# Side-chain replacements in a nanobody designed against a formamidopyrimidine-DNA glycosylase domain

The target was a formamidopyrimidine-DNA glycosylase catalytic domain-containing protein from a Chloroflexota bacterium.

Target sequence: MPELPEVENTRRNLIRAGLTGSTISSANITWANTVKKPSASKLADSIKGRTIQSIERRGKFLILPLSGNGPANFIVHLGMTGRLIVQPKSQMSDPMMRHFFSLDDGRELRFLDSRKFGKLWLVDSTSEALPFMSPEPFDDDFTVETLAESFSNKRAPVKACY

Starting nanobody, numbered sequentially along the chain: QVQLVESGGGLVQAGGSLRLSCAASGITSSLYKMAWYRQDPGKQRALVARILISGDTAYDDSVKGRFTISRDNAKNTVHLQMNSLKPEDTAVYYCNAFDLALVAQYWGQGTQVTVSS

Co-folded model of the target and the binder:
Amino acid sequence: MPELPEVENTRRNLIRAGLTGSTISSANITWANTVKKPSASKLADSIKGRTIQSIERRGKFLILPLSGNGPANFIVHLGMTGRLIVQPKSQMSDPMMRHFFSLDDGRELRFLDSRKFGKLWLVDSTSEALPFMSPEPFDDDFTVETLAESFSNKRAPVKACY
Amino acid sequence: QVQLVESGGGLVQAGGSLRLSCAASGITSSLYKMAWYRQDPGKQRALVARILISGDTAYDDSVKGRFTISRDNAKNTVHLQMNSLKPEDTAVYYCNAFDLALVAQYWGQGTQVTVSS
Repeated sequence: MPELPEVENTRRNLIRAGLTGSTISSANITWANTVKKPSASKLADSIKGRTIQSIERRGKFLILPLSGNGPANFIVHLGMTGRLIVQPKSQMSDPMMRHFFSLDDGRELRFLDSRKFGKLWLVDSTSEALPFMSPEPFDDDFTVETLAESFSNKRAPVKACY
Repeated sequence: QVQLVESGGGLVQAGGSLRLSCAASGITSSLYKMAWYRQDPGKQRALVARILISGDTAYDDSVKGRFTISRDNAKNTVHLQMNSLKPEDTAVYYCNAFDLALVAQYWGQGTQVTVSS
């Protein structure tokens, strides 16, 4: 299950994979209910040609600010079984792959999700995604920042109030 | 061993221009992309611009139209032409290379750009 350390691990792995600076050339969403705003078709249309500026986290939400025209933020919640990874387009896809986003460098951002509990948003403000947060006590956006810095990445861009 | 060396930073008045250069050595892959990032004190490095080996470019919205990234594949260099500089462009600028084949990321030591009003 993606707990806060697992979500932070995902964020770091995406950075290590060089996802920052990649331009999304297309989106394929096989389970439309995953997209909470605006809709699967509108997200797929609006995200094309947009460049991922950074990979951020607030609580259990991954936040990918985008360049260009359209809603500013691509937001991902992994749900129970969601995994977000970067793989070459040529690599055989996992059967649990529900969504993939083609990148202009020949790779794909792949969302694997056996239970289909993951959630996607393309929105201007991160507050538009917050009403869908889990009621769990430690998925608060700002509670992990002091302990998360014990992971020895003190230059991390965690926008914590402390 | 991969090394990235930045040059061209310095102090410039608002409205002025600077040209940053990054010389890369030790890159053996033909599948890599180059970028410039910048870092304000207390913040994480933010993408400024990146360029693929194909020459395709992408820019952060705040610099589009003012900054131009370019590369010379024969010399393994990347440049950032910074025009119409503003005080908010003041930062340490870092050269970055990502080797797609090795899935490996490399950073330069950074060069200071200071834009006075």

All structures and binding outcomes described here were predicted by computation, and none was measured.

## Step 1: K33Y

Replacing the binder's Lys33, in CDR1, with tyrosine ranked far worse than the starting baseline. The lysine had hydrogen-bonded to the target's Gly18 backbone and Ser22, and formed a salt bridge with Asp105, although it lay near the like-charged Arg107. The variant could not be placed reliably, perhaps because a rigid, neutral ring could not serve these polar partners.

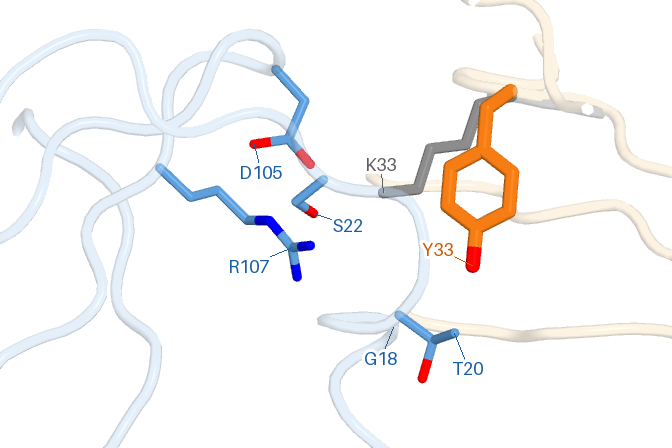
K33Y overlaid on the baseline pose, with the old side chain in gray, the new one in orange and target Gly18, Thr20, Ser22, Asp105 and Arg107 in blue. Here and below, any dashes link polar atoms that lie close in one sampled model; the text counts only contacts that most of the models share.

## Step 2: R50K

R50K, in the binder's CDR2, left the ranking about level, and the baseline was kept. Lysine reproduced arginine's hydrogen bonds to the target's Gly21 backbone and Thr23, along with its salt bridge to Asp104, but not its packing against Gly21. The binder moved, and its Tyr37 traded packing against target Thr20 for a hydrogen bond to that residue's backbone. Either long, positive donor appeared adequate here.

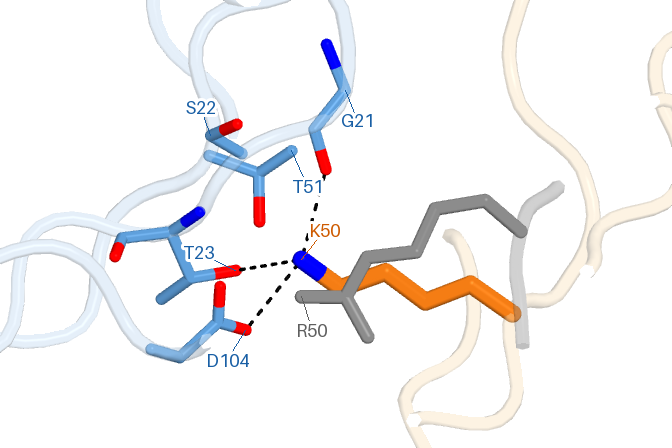
R50K beside target Gly21, Ser22, Thr23, Thr51 and Asp104.

## Step 3: K33S

With serine in place of its Lys33, the binder was much less likely to bind, by the model, and had no dependable position on the target. Serine can donate a hydrogen bond, but it is uncharged and was probably too short to reach the target's Gly18, Ser22 and Asp105.

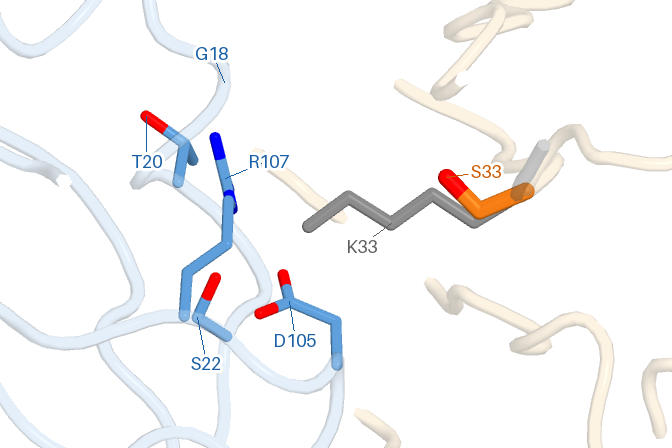
K33S overlaid on the baseline pose near target Gly18, Ser22 and Asp105.

## Step 4: R50N

Asparagine at binder position 50 ranked far below the baseline, and no trustworthy complex emerged. Its short, neutral amide could not replace arginine's salt bridge to the target's Asp104 and may have fallen short of Gly21 and Thr23. Polarity alone was apparently insufficient.

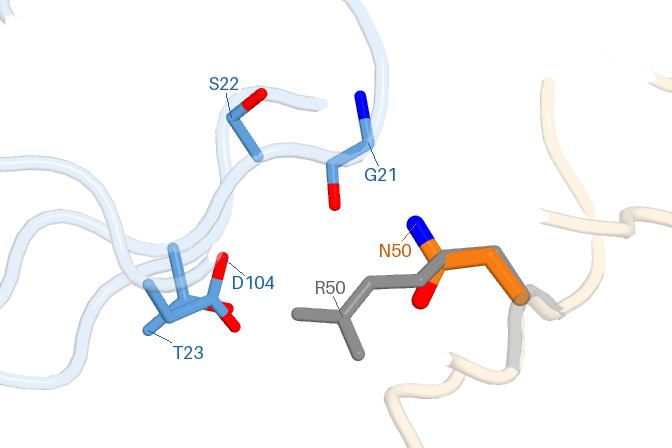
R50N overlaid on the baseline pose near target Gly21, Thr23 and Asp104.

## Step 5: F98W

Enlarging the binder's Phe98, in CDR3, to tryptophan ranked far worse. The phenyl ring had rested against the target's Ala17 and Gly18, where a helix gives way to a loop and small residues allow close approach. The variant's binding mode was uncertain, and the larger indole may not have fitted this space.

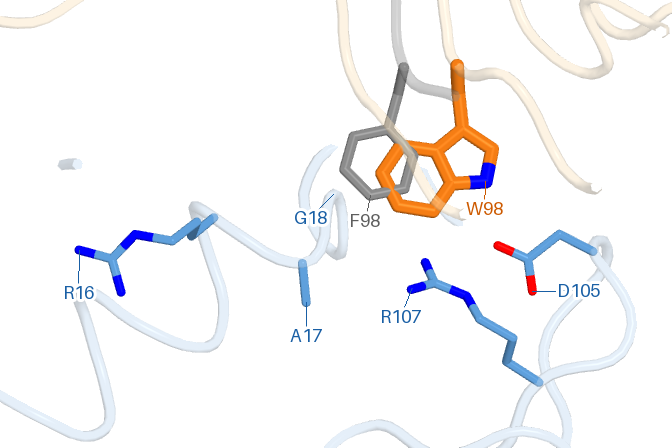
F98W beside target Ala17, Gly18, Asp105 and Arg107.

## Step 6: F98V

F98V made the binder much less likely to bind, by the model, and left its placement unresolved. Valine is hydrophobic, but it is short and branches next to the backbone, so it probably could not cover the target's Ala17 and Gly18 as the ring had.

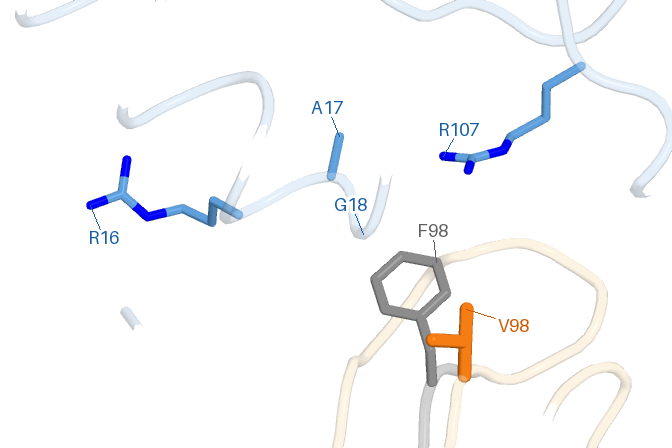
F98V beside target Arg16, Ala17, Gly18 and Arg107.

## Step 7: F98L

Leucine at binder position 98 also ranked far worse. It gave up the packing against the target's Ala17 and Gly18 and only grazed Arg107. As the binder shifted, its Lys33 lost the salt bridge to target Asp105 and its Leu52 left target Asp104. New contacts, including one between binder Tyr32 and target Asp105, evidently did not make up for the missing ring.

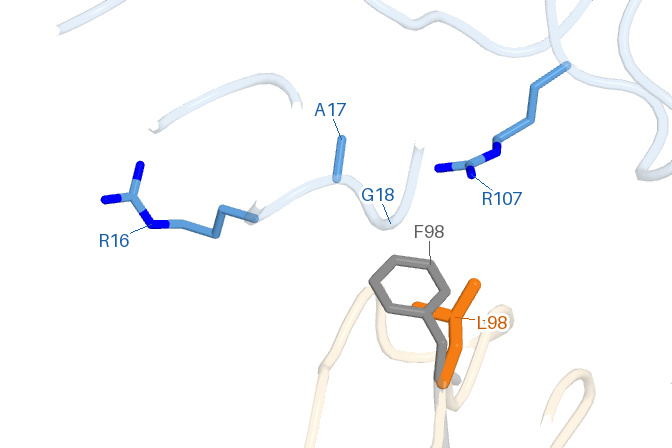
F98L beside target Arg16, Ala17, Gly18 and Arg107.

## Step 8: R50F

The ranking fell steeply when the binder's Arg50 became phenylalanine, and the model found no convincing arrangement. The ring offered bulk, but neither hydrogen-bond donors for the target's Gly21 and Thr23 nor a charge for Asp104.

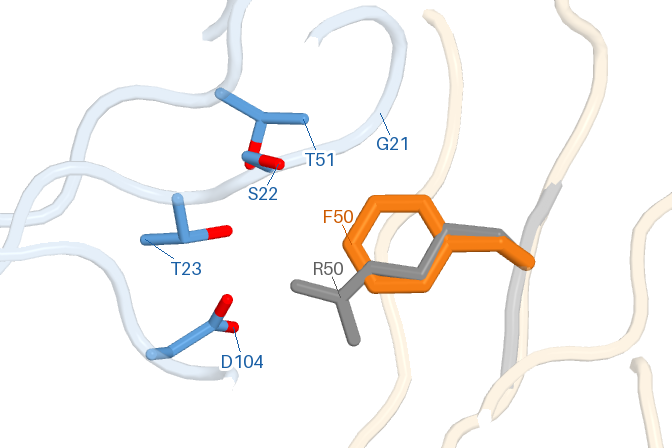
R50F overlaid on the baseline pose near target Gly21, Thr23 and Asp104.

## Step 9: Q105R

Exchanging Gln105 in the binder's CDR3 for arginine ranked far worse, with no reliable complex. Glutamine had hydrogen-bonded to the backbone of Ile15 in a target helix. Arginine can also donate such a bond, so its extra length or its charge near target Arg16 may have been responsible, though one replacement could not distinguish these explanations.

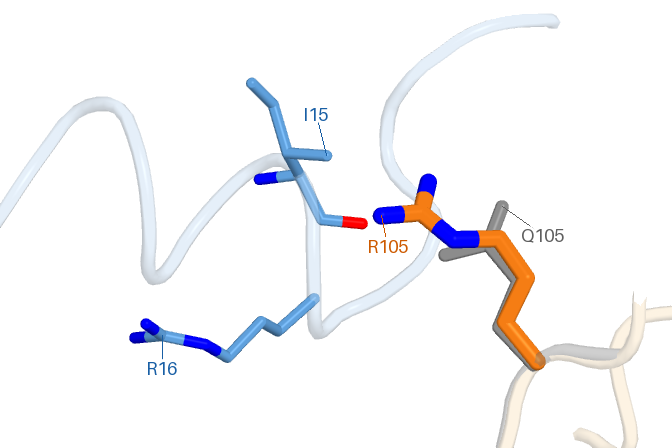
Q105R overlaid on the baseline pose near target Ile15 and Arg16.

## Step 10: R50L

R50L left the binder far less likely to bind, by the model, and without a well-defined pose. Leucine's side chain could make none of arginine's polar interactions with the target's Gly21, Thr23 and Asp104. Of the replacements at this position, only lysine had held the ranking, which pointed to a need for a long, positively charged donor.

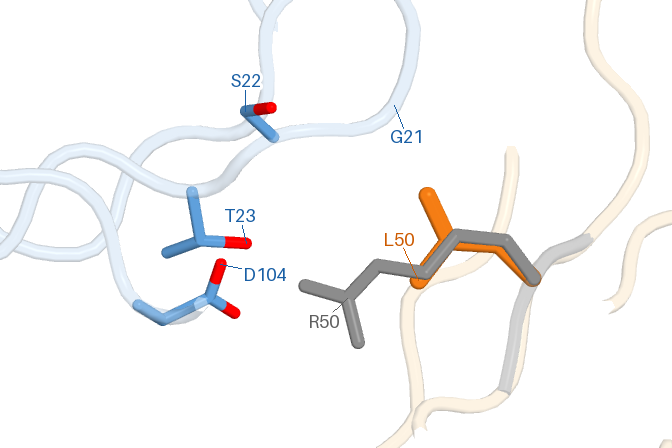
R50L overlaid on the baseline pose near target Gly21, Thr23 and Asp104.

## Step 11: F98Q

Glutamine in place of the binder's Phe98 ranked far below the baseline and could not be positioned with confidence. A flexible, polar side chain is costly to bury without hydrogen-bond partners, and it was presumably a poor substitute for a flat ring against the target's Ala17 and Gly18.

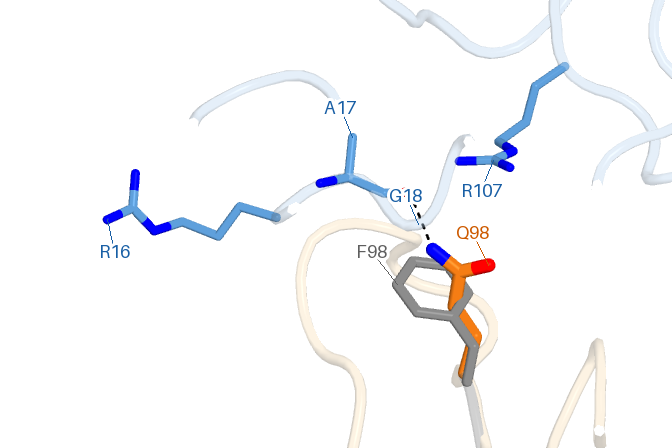
F98Q beside target Arg16, Ala17, Gly18 and Arg107.

## Step 12: F98M

Methionine at binder position 98 ranked far worse. It still lay against the target's Gly18, but no longer against Ala17. In the altered pose, binder Tyr32 engaged target Asp104 and Asp105, while binder Lys33 left target Ser22 and Asp105 and bonded to the Thr20 backbone. Even a long hydrophobic chain seemed unable to reproduce the phenyl ring's fit.

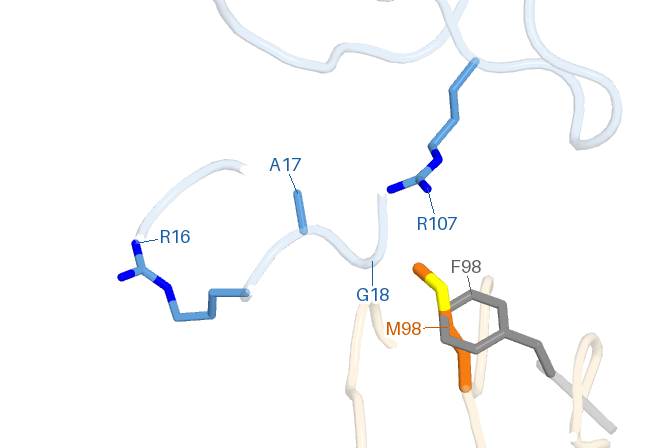
F98M beside target Arg16, Ala17, Gly18 and Arg107.

## Step 13: V103D

Changing Val103 in the binder's CDR3 to aspartate ranked worse, and the baseline stayed. Valine had only brushed the target's Arg16 and Ala17, and aspartate made similarly faint contact with Ala17 and Arg107. The binder rearranged much as in step 12, with its Tyr32 gaining contacts and its Lys33 losing the salt bridge to target Asp105. The short carboxylate may have been unable to pair well enough with target Arg107 to offset that loss.

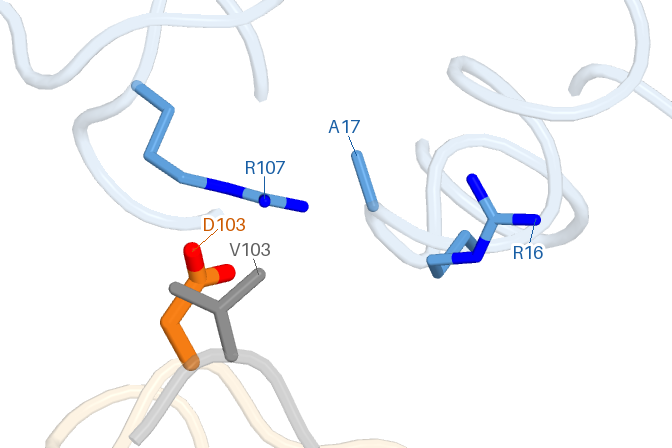
V103D beside target Arg16, Ala17 and Arg107.

## Step 14: V103E

Glutamate at binder position 103 ranked better, and V103E became the baseline. Valine's slight contacts with the target's Arg16 and Ala17 gave way to a slight contact with Arg107. The pose shifted, so that binder Tyr32 hydrogen-bonded to both the backbone and side chain of target Asp104 and lay against Asp105. Binder Lys33 lost its bonds to target Ser22 and Asp105 but also escaped the like charge of Arg107.

Aspartate had caused a similar shift, so the movement alone did not explain the gain. Glutamate's extra methylene may have presented its charge more favorably to target Arg107, although the contact was marginal in this structure.

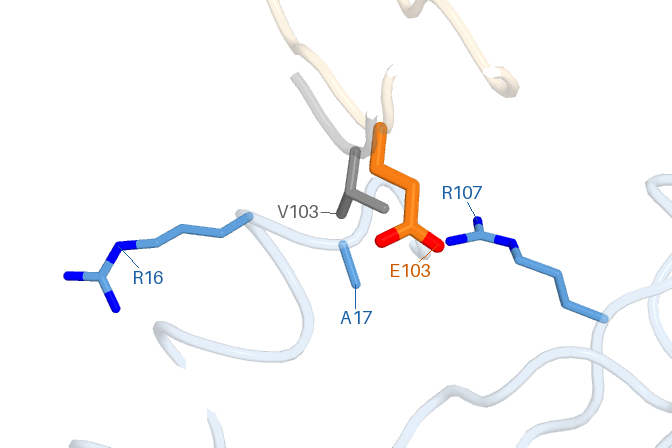
V103E beside target Arg16, Ala17 and Arg107.

## Step 15: K33L

Against the new baseline, K33L was much less likely to bind, by the model, and yielded no credible pose. The binder's Lys33 had by then been hydrogen-bonding to the backbones of the target's Gly18 and Thr20. Leucine's side chain has no donor, so it would probably have left those loop carbonyls unpartnered.

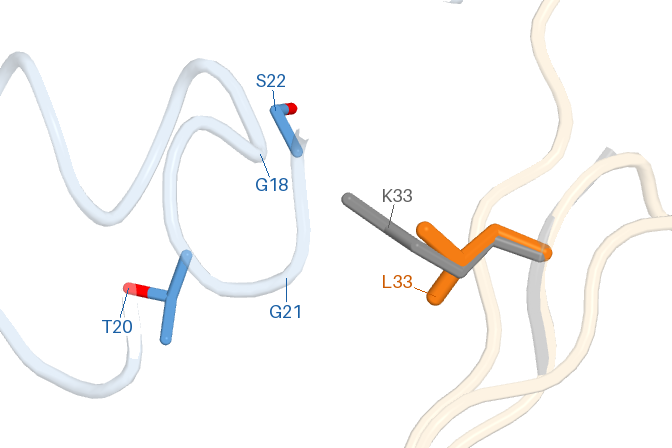
K33L overlaid on the baseline pose near target Gly18, Thr20, Gly21 and Ser22.

## Step 16: F98V

F98V, repeated in the binder carrying Glu103, ranked far worse and again could not be placed reliably. In this baseline the phenyl ring contacted the target's Arg107 as well as Ala17 and Gly18, a spread that valine was presumably too small to cover.

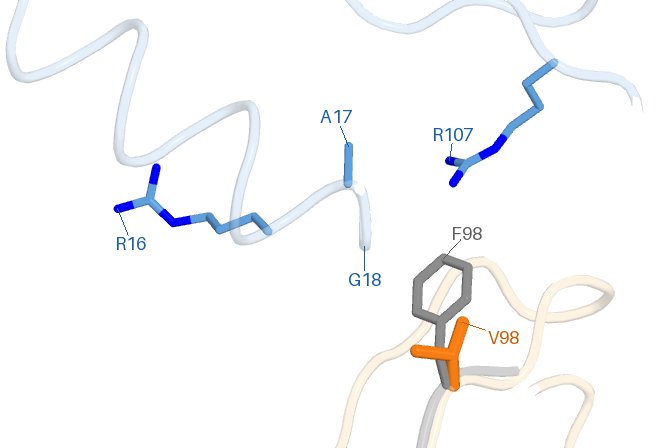
F98V overlaid on the baseline pose near target Ala17, Gly18 and Arg107.

## Step 17: K33R

Arginine at binder position 33 was more likely to bind, by the model, and K33R joined V103E in the baseline. It preserved lysine's hydrogen bonds to the backbones of the target's Gly18 and Thr20 and added packing against Gly21. The flat guanidinium group plausibly suited this exposed backbone because it kept the reach, charge and donor character while offering more contact surface.

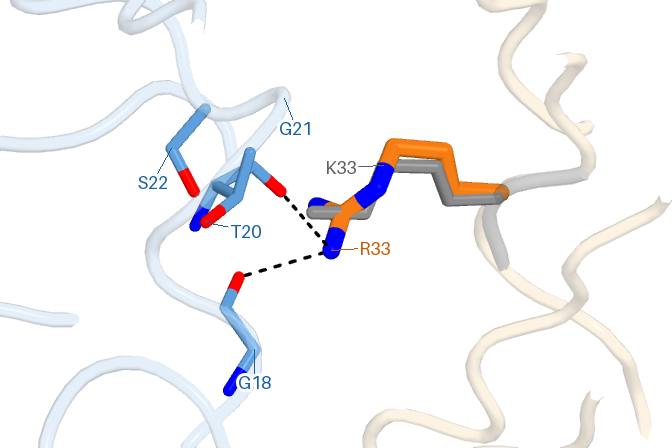
K33R beside target Gly18, Thr20, Gly21 and Ser22.

## Step 18: F98S

Reducing the binder's Phe98 to serine ranked far worse. The ring's packing against the target's Ala17, Gly18 and Arg107 disappeared, and serine formed no lasting contact. Binder Arg33 picked up target Ser22 and Asp105 but came near the like-charged Arg107. The binder also lost the hydrogen bonds from its Tyr32 and Leu47 to target Asp104 and Gln53, respectively, and the salt bridge its Glu103 had made with target Arg107 in the baseline. These scattered losses suggested that the ring helped hold the wider interface in place.

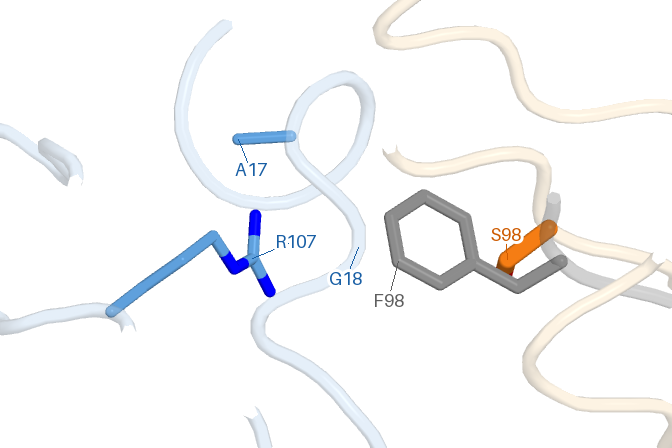
F98S beside target Ala17, Gly18 and Arg107.

## The design carrying K33R and V103E

The best design combined K33R with V103E. It ranked far better than the starting nanobody, and its interface was predicted with confidence.

Final sequence: QVQLVESGGGLVQAGGSLRLSCAASGITSSLYRMAWYRQDPGKQRALVARILISGDTAYDDSVKGRFTISRDNAKNTVHLQMNSLKPEDTAVYYCNAFDLALEAQYWGQGTQVTVSS

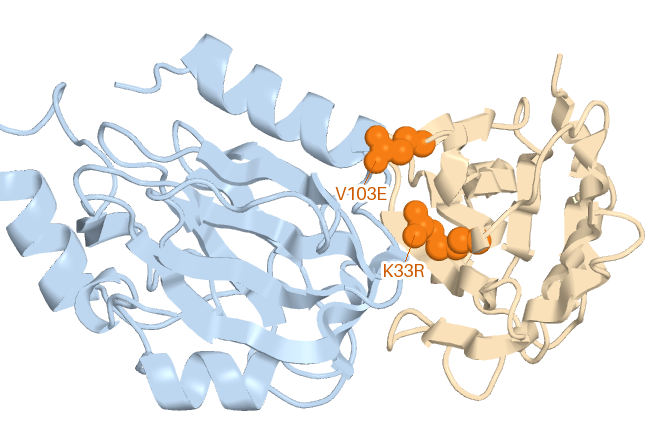
The whole final complex, with the target in pale blue, the binder in pale orange and the side chains changed by K33R and V103E as orange spheres.

## What the target wants from a binder

The predictions favored long, positively charged donors facing the target's stretch from Gly18 to Thr23. At binder position 33, arginine ranked above lysine, whereas tyrosine, serine and leucine ranked far below it. At binder position 50, arginine and lysine were comparable, and asparagine, phenylalanine and leucine ranked far worse. In the final model, binder Arg50 held the target's Gly21 and Thr23 without its original salt bridge, so reach and hydrogen bonding may have mattered as much as charge pairing.

Against the target's Ala17, Gly18 and Arg107, the predictions favored phenylalanine at binder position 98 over every larger, smaller, aliphatic or polar alternative tried. They preferred glutamate at binder position 103, which formed a salt bridge with target Arg107 in the final model, and glutamine over arginine at binder position 105, beside the target's Ile15 backbone.

Other binder residues contributed contacts but were never varied. Tyr32 and Leu100 engaged the target patch formed by Asp104, Asp105 and Arg107, while Tyr37 and Ala58 rested against target Thr20 and Thr51, respectively. From the binder's framework, Leu47 and Asp60 bonded to target Gln53, and Asp61 to the backbone of target Gly68.

The binder changes to avoid, according to the predictions, were neutral side chains at positions 33 and 50, loss or enlargement of the phenyl ring at 98, the shorter acid at 103 and arginine at 105.